Researcher: The surface this nanobody covers is a patch of helix and loop that mixes greasy and acidic side chains, on a bacterial DUF4440 domain-containing protein. Here are the two starting sequences, each numbered straight along its chain rather than by an antibody scheme.
Target: MRPALALPLLLLATACATTQAPAPSTAPDTDALAREVAAAETAFARSMAERDFETFASHIADDAIFQPGPATLRGKPAILAAWSKYFEGPEAPFSWKPETVVVLDSGQLAQSKGPVFNPAGEPILEFRSTWRREADGEWKVVFDDGTCLCPRGG
Starting nanobody: QVQLVESGGGLVQAGGSLRLSCAVSGRTSGIKSVGWFRQAPGKEREFVATILLSVDHPLYADSVKGRFTISRDTAKNMVFLQMNSLKIEDTALYYCAVALKGGVYRALRPEGYNYWGQGTQVTVSS

Folding the sequences together gives this model.
């Protein structure tokens, strides 16, 4: 008769905090999209500085609406007719850059805003642009306006 | 190499209309704009109208806005200038021209154009 000595294997339960890997997000990464829109706005501004009207036009959606003051320019043809005058000379009449970009949680619309500068480099307006993400993943401007950088009256 | 043939010029009474045509042939894939210029006796060649092809956008000289319309037929490689409400001062030799580089500044100036037609005469009488 052999006595089989079963040695109990003592399993040390290491008390690990349950580490759950974060579930993969299906929501858009709005910080990354904001960087895309900032890059699109910068390229849009650069097309003016480089006198490149065709690239400028390529950033504008066919159905866009621009409201430069009291006027409403509905549709890309009307916008281009009004803006082509700014490309007639060898020097850009103004420049701009994005300072703030926010993107909807859906990832489909973004708003950028920032200063508009005269040729002397002085801020004269704040632009606001709404960008739409198109079906091909490119961003196009669908709304644009500007607000005077004026002190409030007392 | 681009060839341009204008047609449609002639004699017309003030207030009348004419339609100029420009047939564009040869190596057309690099064309950025097709424009119309005019030259009256004793004057320099001046911009009339152009169309920026990549954006399908017309530009006009102030003196012709609202009276002239530029258009194109892409299938036939044709560009047209419809001239309405003609004035005696519209009398000139009208040239069709092609630019190989884009830009509004370039498109408004004769120096921006690489190929030119021979011209078609428009004469407006009282």
């Amino acid at each position: 008769m052999r006595p089989a000595l079963a040695l109990p294997l003592l399993l040390l339960a290491t008390a690990c905090a349950t580490t759950q890997a974060p579930a993969p997000s299906t929501a858009p990464d709005t910080d990354a999209l904001a960087r895309e829109v900032a890059a699109a706005e910068t390229a849009f501004a650069r097309s003016m500085a480089e006198r490149d009207f065709e690239t400028f036009a390529s950033h504008i959606a066919d159905d866009a609406i621009f409201q430069p003051g009291p006027a409403t320019l509905r549709g890309k043809p009307a916008i281009l007719a009004a803006w082509s005058k700014y490309f007639e000379g060898p020097e850009a009449p103004f420049s701009w850059k994005p300072e703030t970009v926010v993107v909807l949680d859906s990832g489909q619309l973004a708003q950028s805003k920032g200063p508009v500068f005269n040729p002397a480099g002085e801020p004269i307006l704040e632009f606001r642009s709404t960008w739409r993400r198109e079906a091909d993943g490119e961003w196009k401007v669908v709304f644009d306006d500007g607000t005077c950088l004026c002190p409030r009256g007392g | 190499q681009v060839q341009l043939v204008e047609s449609g010029g002639g004699l017309v009474q003030a207030g009348g209309s004419l339609r100029l045509s420009c047939a564009v042939s040869g190596r057309t894939s690099g064309i950025k704009s097709v424009g119309w210029f005019r030259q009256a006796p004793g004057k320099e060649r001046e911009f009339v109208a152009t169309i920026l092809l990549s954006v399908d956008h017309p530009l006009y000289a102030d003196s012709v806005k609202g009276r002239f319309t530029i258009s194109r037929d892409t299938a036939k490689n044709m560009v047209f200038l419809q001239m309405n409400s003609l004035k005696i001062e519209d009398t000139a030799l009208y040239y069709c021209a092609v630019a190989l580089k884009g830009g509004v500044y370039r498109a408004l100036r004769p120096e921006g154009y690489n190929y030119w037609g021979q011209g078609t005469q428009v004469t407006v009488s009282s």
What does the binder touch there?

Modeller: Two of its loops do the work. From CDR2, L52 lies against the target's F53, V55 against E54 and A57, and H57 against F53, L80 and A81. From CDR3, V104 covers F53, F87 and E88, and L108 also meets E88. Y105 touches E88, G89 and P90 and pairs backbone to backbone with F87, while the backbone of G103 hydrogen-bonds to E54. Everything we discuss here, structures and binding effects alike, is computed, not measured in a laboratory. I call the best design so far the baseline, and each mutant is compared with it.

Researcher: Start with CDR2. What's the predicted binding outcome of L52Q?

Modeller: A reduction, so the baseline stays as it is. L52 gives the target's F53 a greasy partner. Q52 is similar in size but polar, which probably suits an aromatic ring less well. The model can't place this mutant reliably, so its new contacts can't be read.

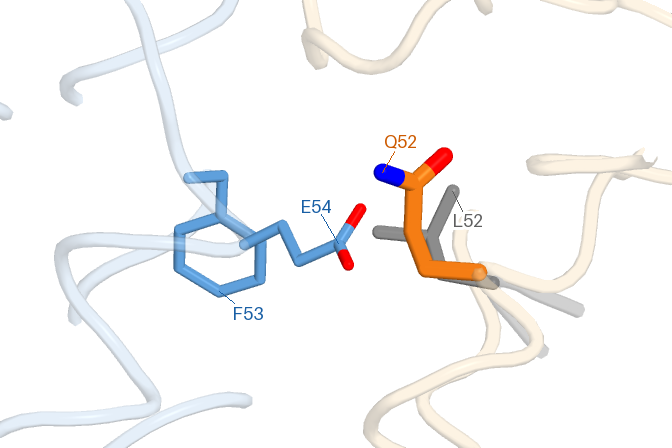
L52Q, with the old side chain in gray, the new one in orange and the target's F53 and E54 in blue. In every panel, a dashed line is a polar contact in that particular model; the discussion ignores those that don't recur across predictions.

Researcher: At the far end of CDR3, if the L108R mutant were made, would it be expected to lose grip on the target?

Modeller: No, its predicted grip stays about the same, and the mutation isn't carried forward. L108 rests on the target's E88. R108 stays on E88 and adds a salt bridge, as opposite charges allow. That extra bond brings no predicted gain, perhaps because freeing a charged side chain from water costs about as much as the bond returns.

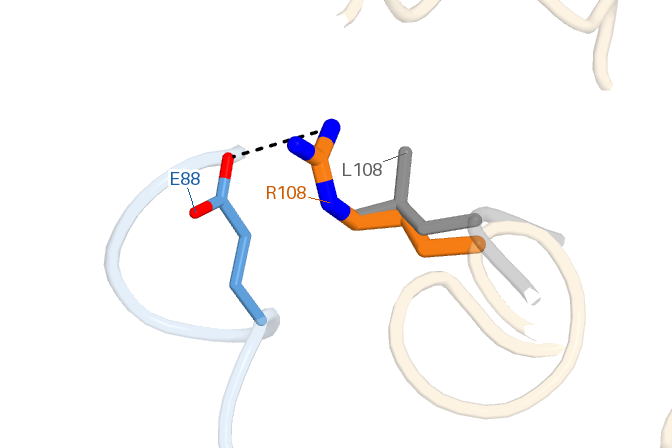
L108R beside the target's E88.

Researcher: A colleague thinks the H57R mutant binds more poorly than the baseline. Do the predictions agree?

Modeller: Yes, they side with your colleague: binding is predicted to be weaker, and H57 stays. H57 sits over F53, L80 and A81, a largely greasy spot on the target. A full positive charge is probably a poor match there. The mutant's pose is uncertain, so I wouldn't describe its contacts.

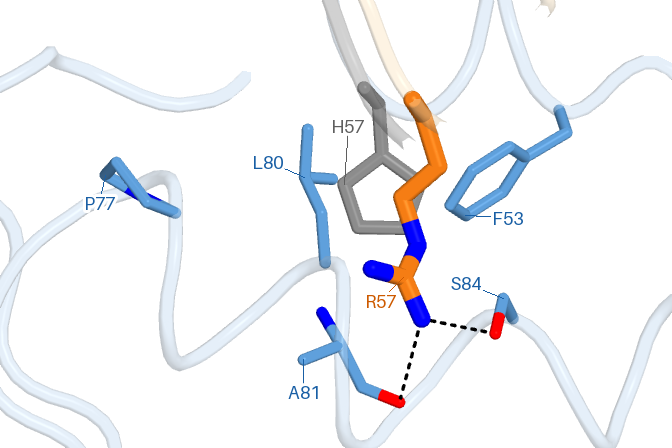
H57R, with the target's F53, P77, L80, A81 and S84.

Researcher: Now a double mutant in CDR3, G102N with V104I. What's the predicted outcome?

Modeller: A large improvement, and both mutations join the baseline. G102 has no side chain and makes only marginal contact with E54. N102 hydrogen-bonds to the target's D52 and touches both D52 and E54. I104 keeps V104's contacts with F53, F87 and E88 and adds S84, plausibly because it is slightly larger. Nearby, L52 gains contact with E54 while V55 loses A57. The two mutations come together, so the gain can't be divided between them.

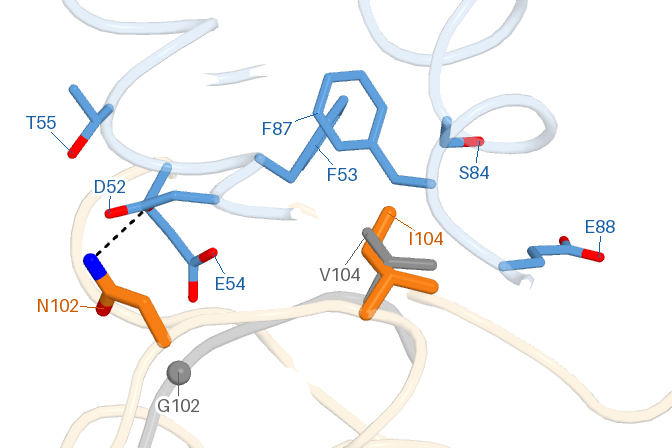
G102N and V104I, with the target's D52, F53, E54, T55, S84, F87 and E88.

Researcher: Back to position 108. Would the L108F mutant be predicted to lose grip?

Modeller: Yes, by a large margin, so L108 remains in the baseline. L108 touches only E88 on the target. Phenylalanine is bulkier and brings nothing that pairs with an acid, so it may simply fit badly. The model doesn't settle on a pose for it, which leaves that as a guess.

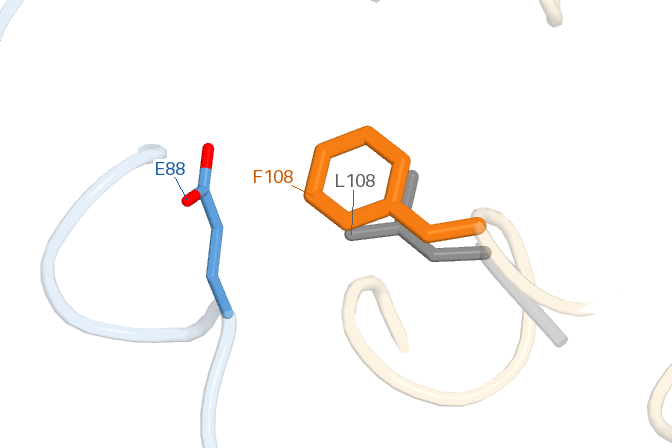
L108F beside the target's E88.

Researcher: My colleague expects the double mutant S54F with Y105Q to bind more poorly than the baseline. Is that what the predictions say?

Modeller: Yes, and the predicted drop is large; neither mutation is kept. S54 has only a marginal contact with E54. Y105 does much more, covering E88, G89 and P90 while its backbone pairs with F87. Glutamine gives up the aromatic ring, which may matter, but S54F changes at the same time and the mutant's pose is unreliable. The blame can't be assigned.

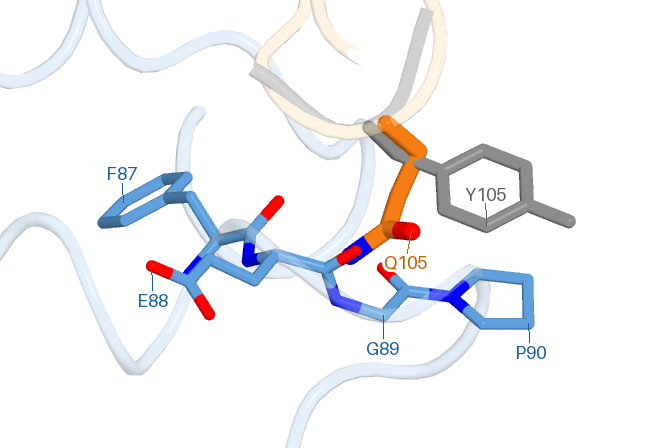
Y105Q laid onto the earlier design's pose, with the target's F87, E88, G89 and P90.

Researcher: Next, a pair of conservative changes in CDR2, L52I with V55I. What's the predicted outcome?

Modeller: A large reduction, so L52 and V55 both stay. In the baseline, L52 touches F53 and E54, and V55 touches E54. Both replacements are still greasy, so loss of hydrophobicity can't be the reason. Isoleucine carries its bulk differently from leucine, and shape may be the problem. No trustworthy pose shows which of the two does the harm.

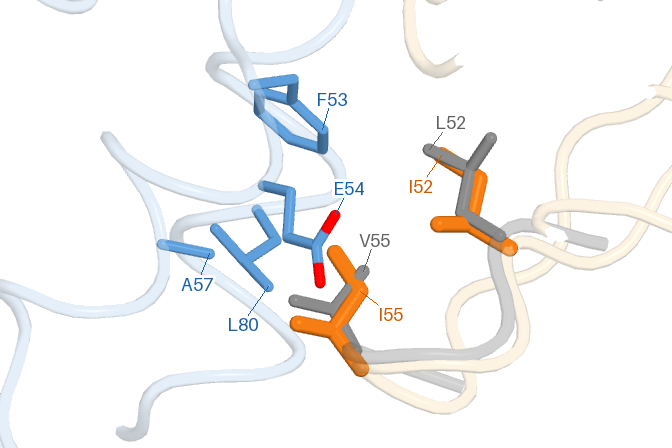
L52I and V55I, with the target's F53, E54, A57 and L80.

Researcher: If A99S were added, at the start of CDR3, would the mutant be predicted to lose grip?

Modeller: No, its grip is predicted to tighten by a large margin, and S99 enters the baseline. The contacts don't explain it. Neither A99 nor S99 has a steady contact with the target. The mutation adds a small hydroxyl group, and any benefit would have to be indirect, for instance through the loop itself. That is speculation.

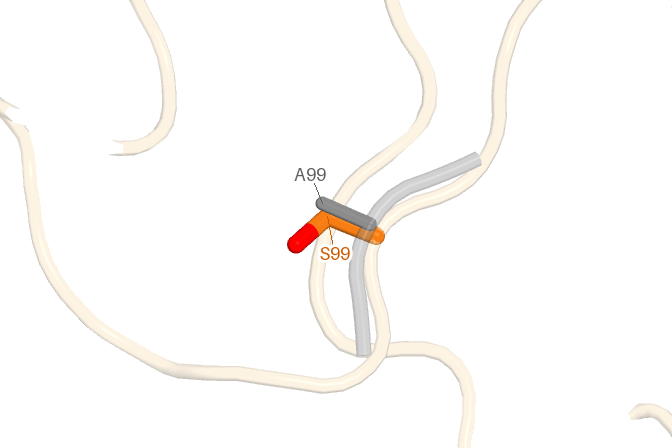
A99S, which has no target residue close enough to be drawn.

Researcher: Return to position 57, this time with H57F. My colleague says it binds more poorly than the baseline. Your view?

Modeller: The predictions disagree with your colleague: binding is expected to be stronger, a plain gain, and F57 is carried forward. In the current baseline, H57 touches the target's F53 and L80. F57 keeps both and adds A81 and S84. A larger, fully greasy aromatic ring probably suits this mostly hydrophobic spot better than histidine.

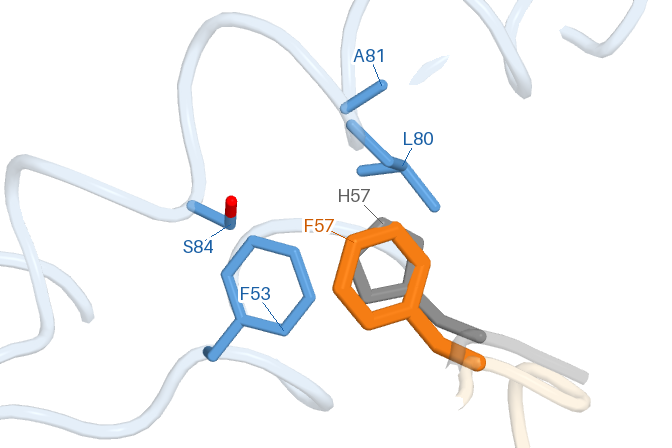
H57F, with the target's F53, L80, A81 and S84.

Researcher: What's the predicted outcome of F57L together with I104K?

Modeller: A large reduction, and the baseline is unchanged. L57 keeps only F53, losing L80, A81 and S84. K104 gains hydrogen bonds to S84, both side chain and backbone, and a salt bridge with E88, but it no longer touches F53. V55 and L108 also lose their contacts with E54 and E88. The new polar bonds apparently don't repay the lost greasy contact, though the two mutations can't be separated.

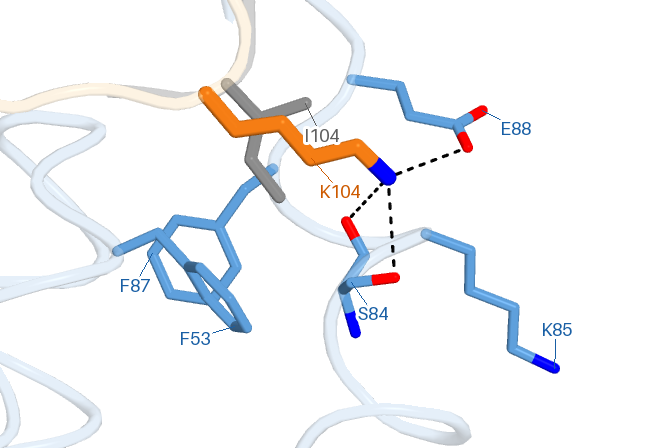
I104K, with the target's F53, S84, K85, F87 and E88.

Researcher: Would N102I, on its own, be predicted to lose grip on the target?

Modeller: Yes, heavily, so N102 stays. N102 hydrogen-bonds to D52 and touches D52 and E54. I102 still touches D52, but its side chain can't hydrogen-bond, a likely handicap beside two acids. The changes spread, too: L52 loses E54, and G103's backbone loses its hydrogen bond to E54. Y105 picks up the target's R51, which doesn't appear to compensate.

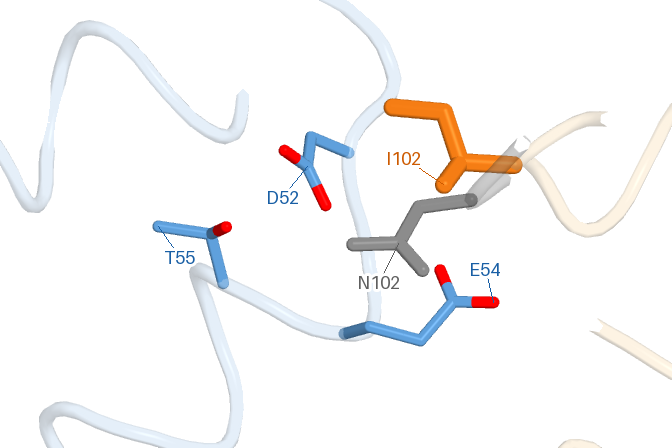
N102I, with the target's D52, E54 and T55.

Researcher: My colleague thinks the L52D mutant binds more poorly than the baseline. Is that the prediction?

Modeller: Yes, and the predicted loss is large; L52 is retained. L52 sits against F53 and E54. Aspartate would put a negative charge near the target's own E54 and remove the greasy partner for F53, so both charge and polarity probably count against it. The model gives no dependable pose to confirm that.

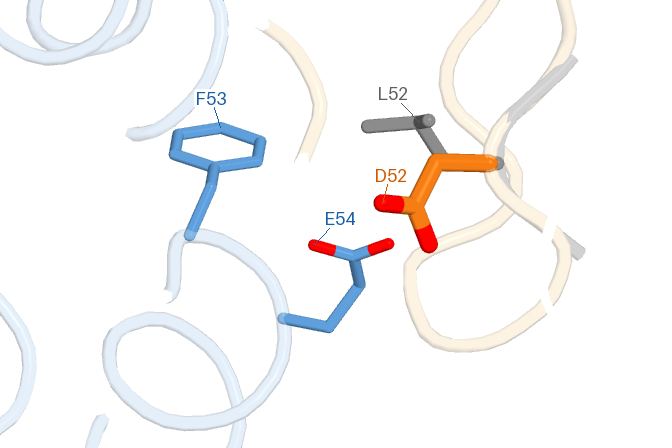
L52D laid onto the earlier design's pose, with the target's F53 and E54.

Researcher: What's the predicted outcome of I104F with L108Q?

Modeller: A reduction, plain rather than large, and neither mutation is kept. F104 touches the same four residues as I104: F53, S84, F87 and E88. Q108 has no steady contact, whereas L108 rests on E88. Y105 also loses its backbone pairing with F87. Those losses may explain the result, but the contacts don't show which mutation causes it.

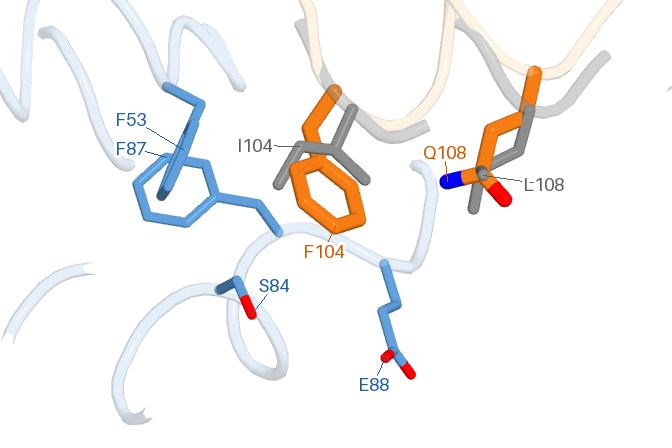
I104F and L108Q, with the target's F53, S84, F87 and E88.

Researcher: If Y105R were made alone, would it be predicted to lose grip?

Modeller: Yes, by a large margin, so Y105 stays. R105 still touches E88, G89 and P90, but the backbone pairing with F87 is gone. Elsewhere, L52 loses E54, and N102 loses both its hydrogen bond and its contact with D52. A positive charge near E88 evidently isn't enough to make up for all that in the model.

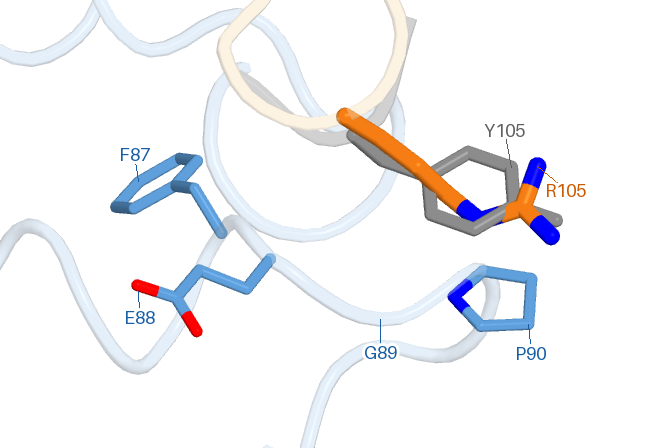
Y105R, with the target's F87, E88, G89 and P90.

Researcher: Then L52V with Y105H. My colleague again expects poorer binding than the baseline. Do you?

Modeller: Yes, the predictions show a large loss, and the baseline keeps L52 and Y105. Valine is smaller than leucine, so it may fill the space against F53 and E54 less well. Histidine is a smaller ring than tyrosine's at a position that meets E88, G89 and P90. The pose is unreliable and the mutations come together, so neither can be singled out.

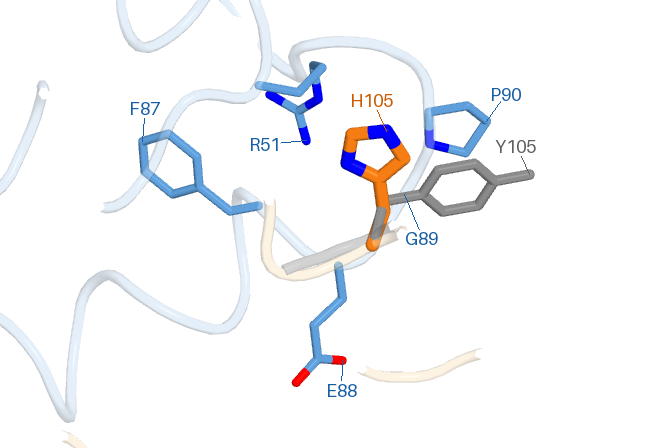
Y105H, with the target's R51, F87, E88, G89 and P90.

Researcher: Where does that leave the baseline?

Modeller: With four mutations from the start, H57F, A99S, G102N and V104I, and a predicted affinity far better than the starting design's.
Final nanobody: QVQLVESGGGLVQAGGSLRLSCAVSGRTSGIKSVGWFRQAPGKEREFVATILLSVDFPLYADSVKGRFTISRDTAKNMVFLQMNSLKIEDTALYYCAVSLKNGIYRALRPEGYNYWGQGTQVTVSS

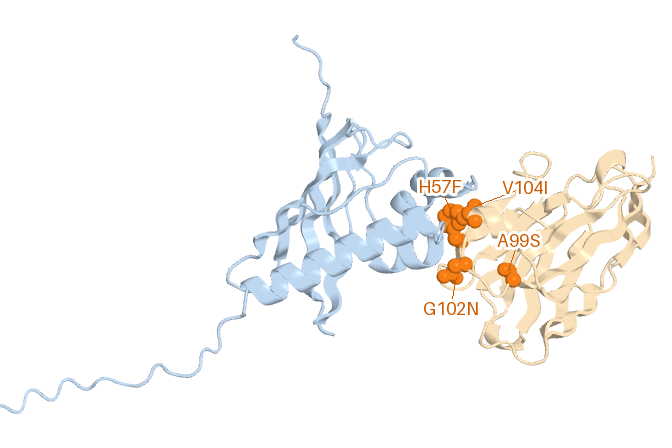
The whole final complex, with the target in pale blue, the binder in pale orange and the side chains that differ from the start as orange spheres.

Researcher: So what does this target want from a binder?

Modeller: The predictions favor greasy side chains over the target's F53, L80 and F87, with polar groups kept for its acidic edge. Position 52 wants leucine: glutamine and aspartate each do worse alone, while isoleucine and valine fail only alongside other mutations. Position 57 favors phenylalanine over histidine, and arginine is disfavored. Position 104 suits isoleucine, though every change there comes with a partner; lysine's polar bonds don't rescue its pair.

At 102, asparagine serves D52 and E54, and isoleucine alone is much worse. Tyrosine belongs at 105, where arginine alone costs a lot. Leucine at 108 can become arginine with little effect, at least in the starting design, but phenylalanine is poorly tolerated. G103's backbone bond to E54 is worth preserving, although that residue is never mutated. Serine at 99 helps for reasons the contacts don't reveal.

The main thing to avoid is trading a well-placed greasy contact for a charge just because an acid is nearby: a new salt bridge to E88 never brings a predicted gain here.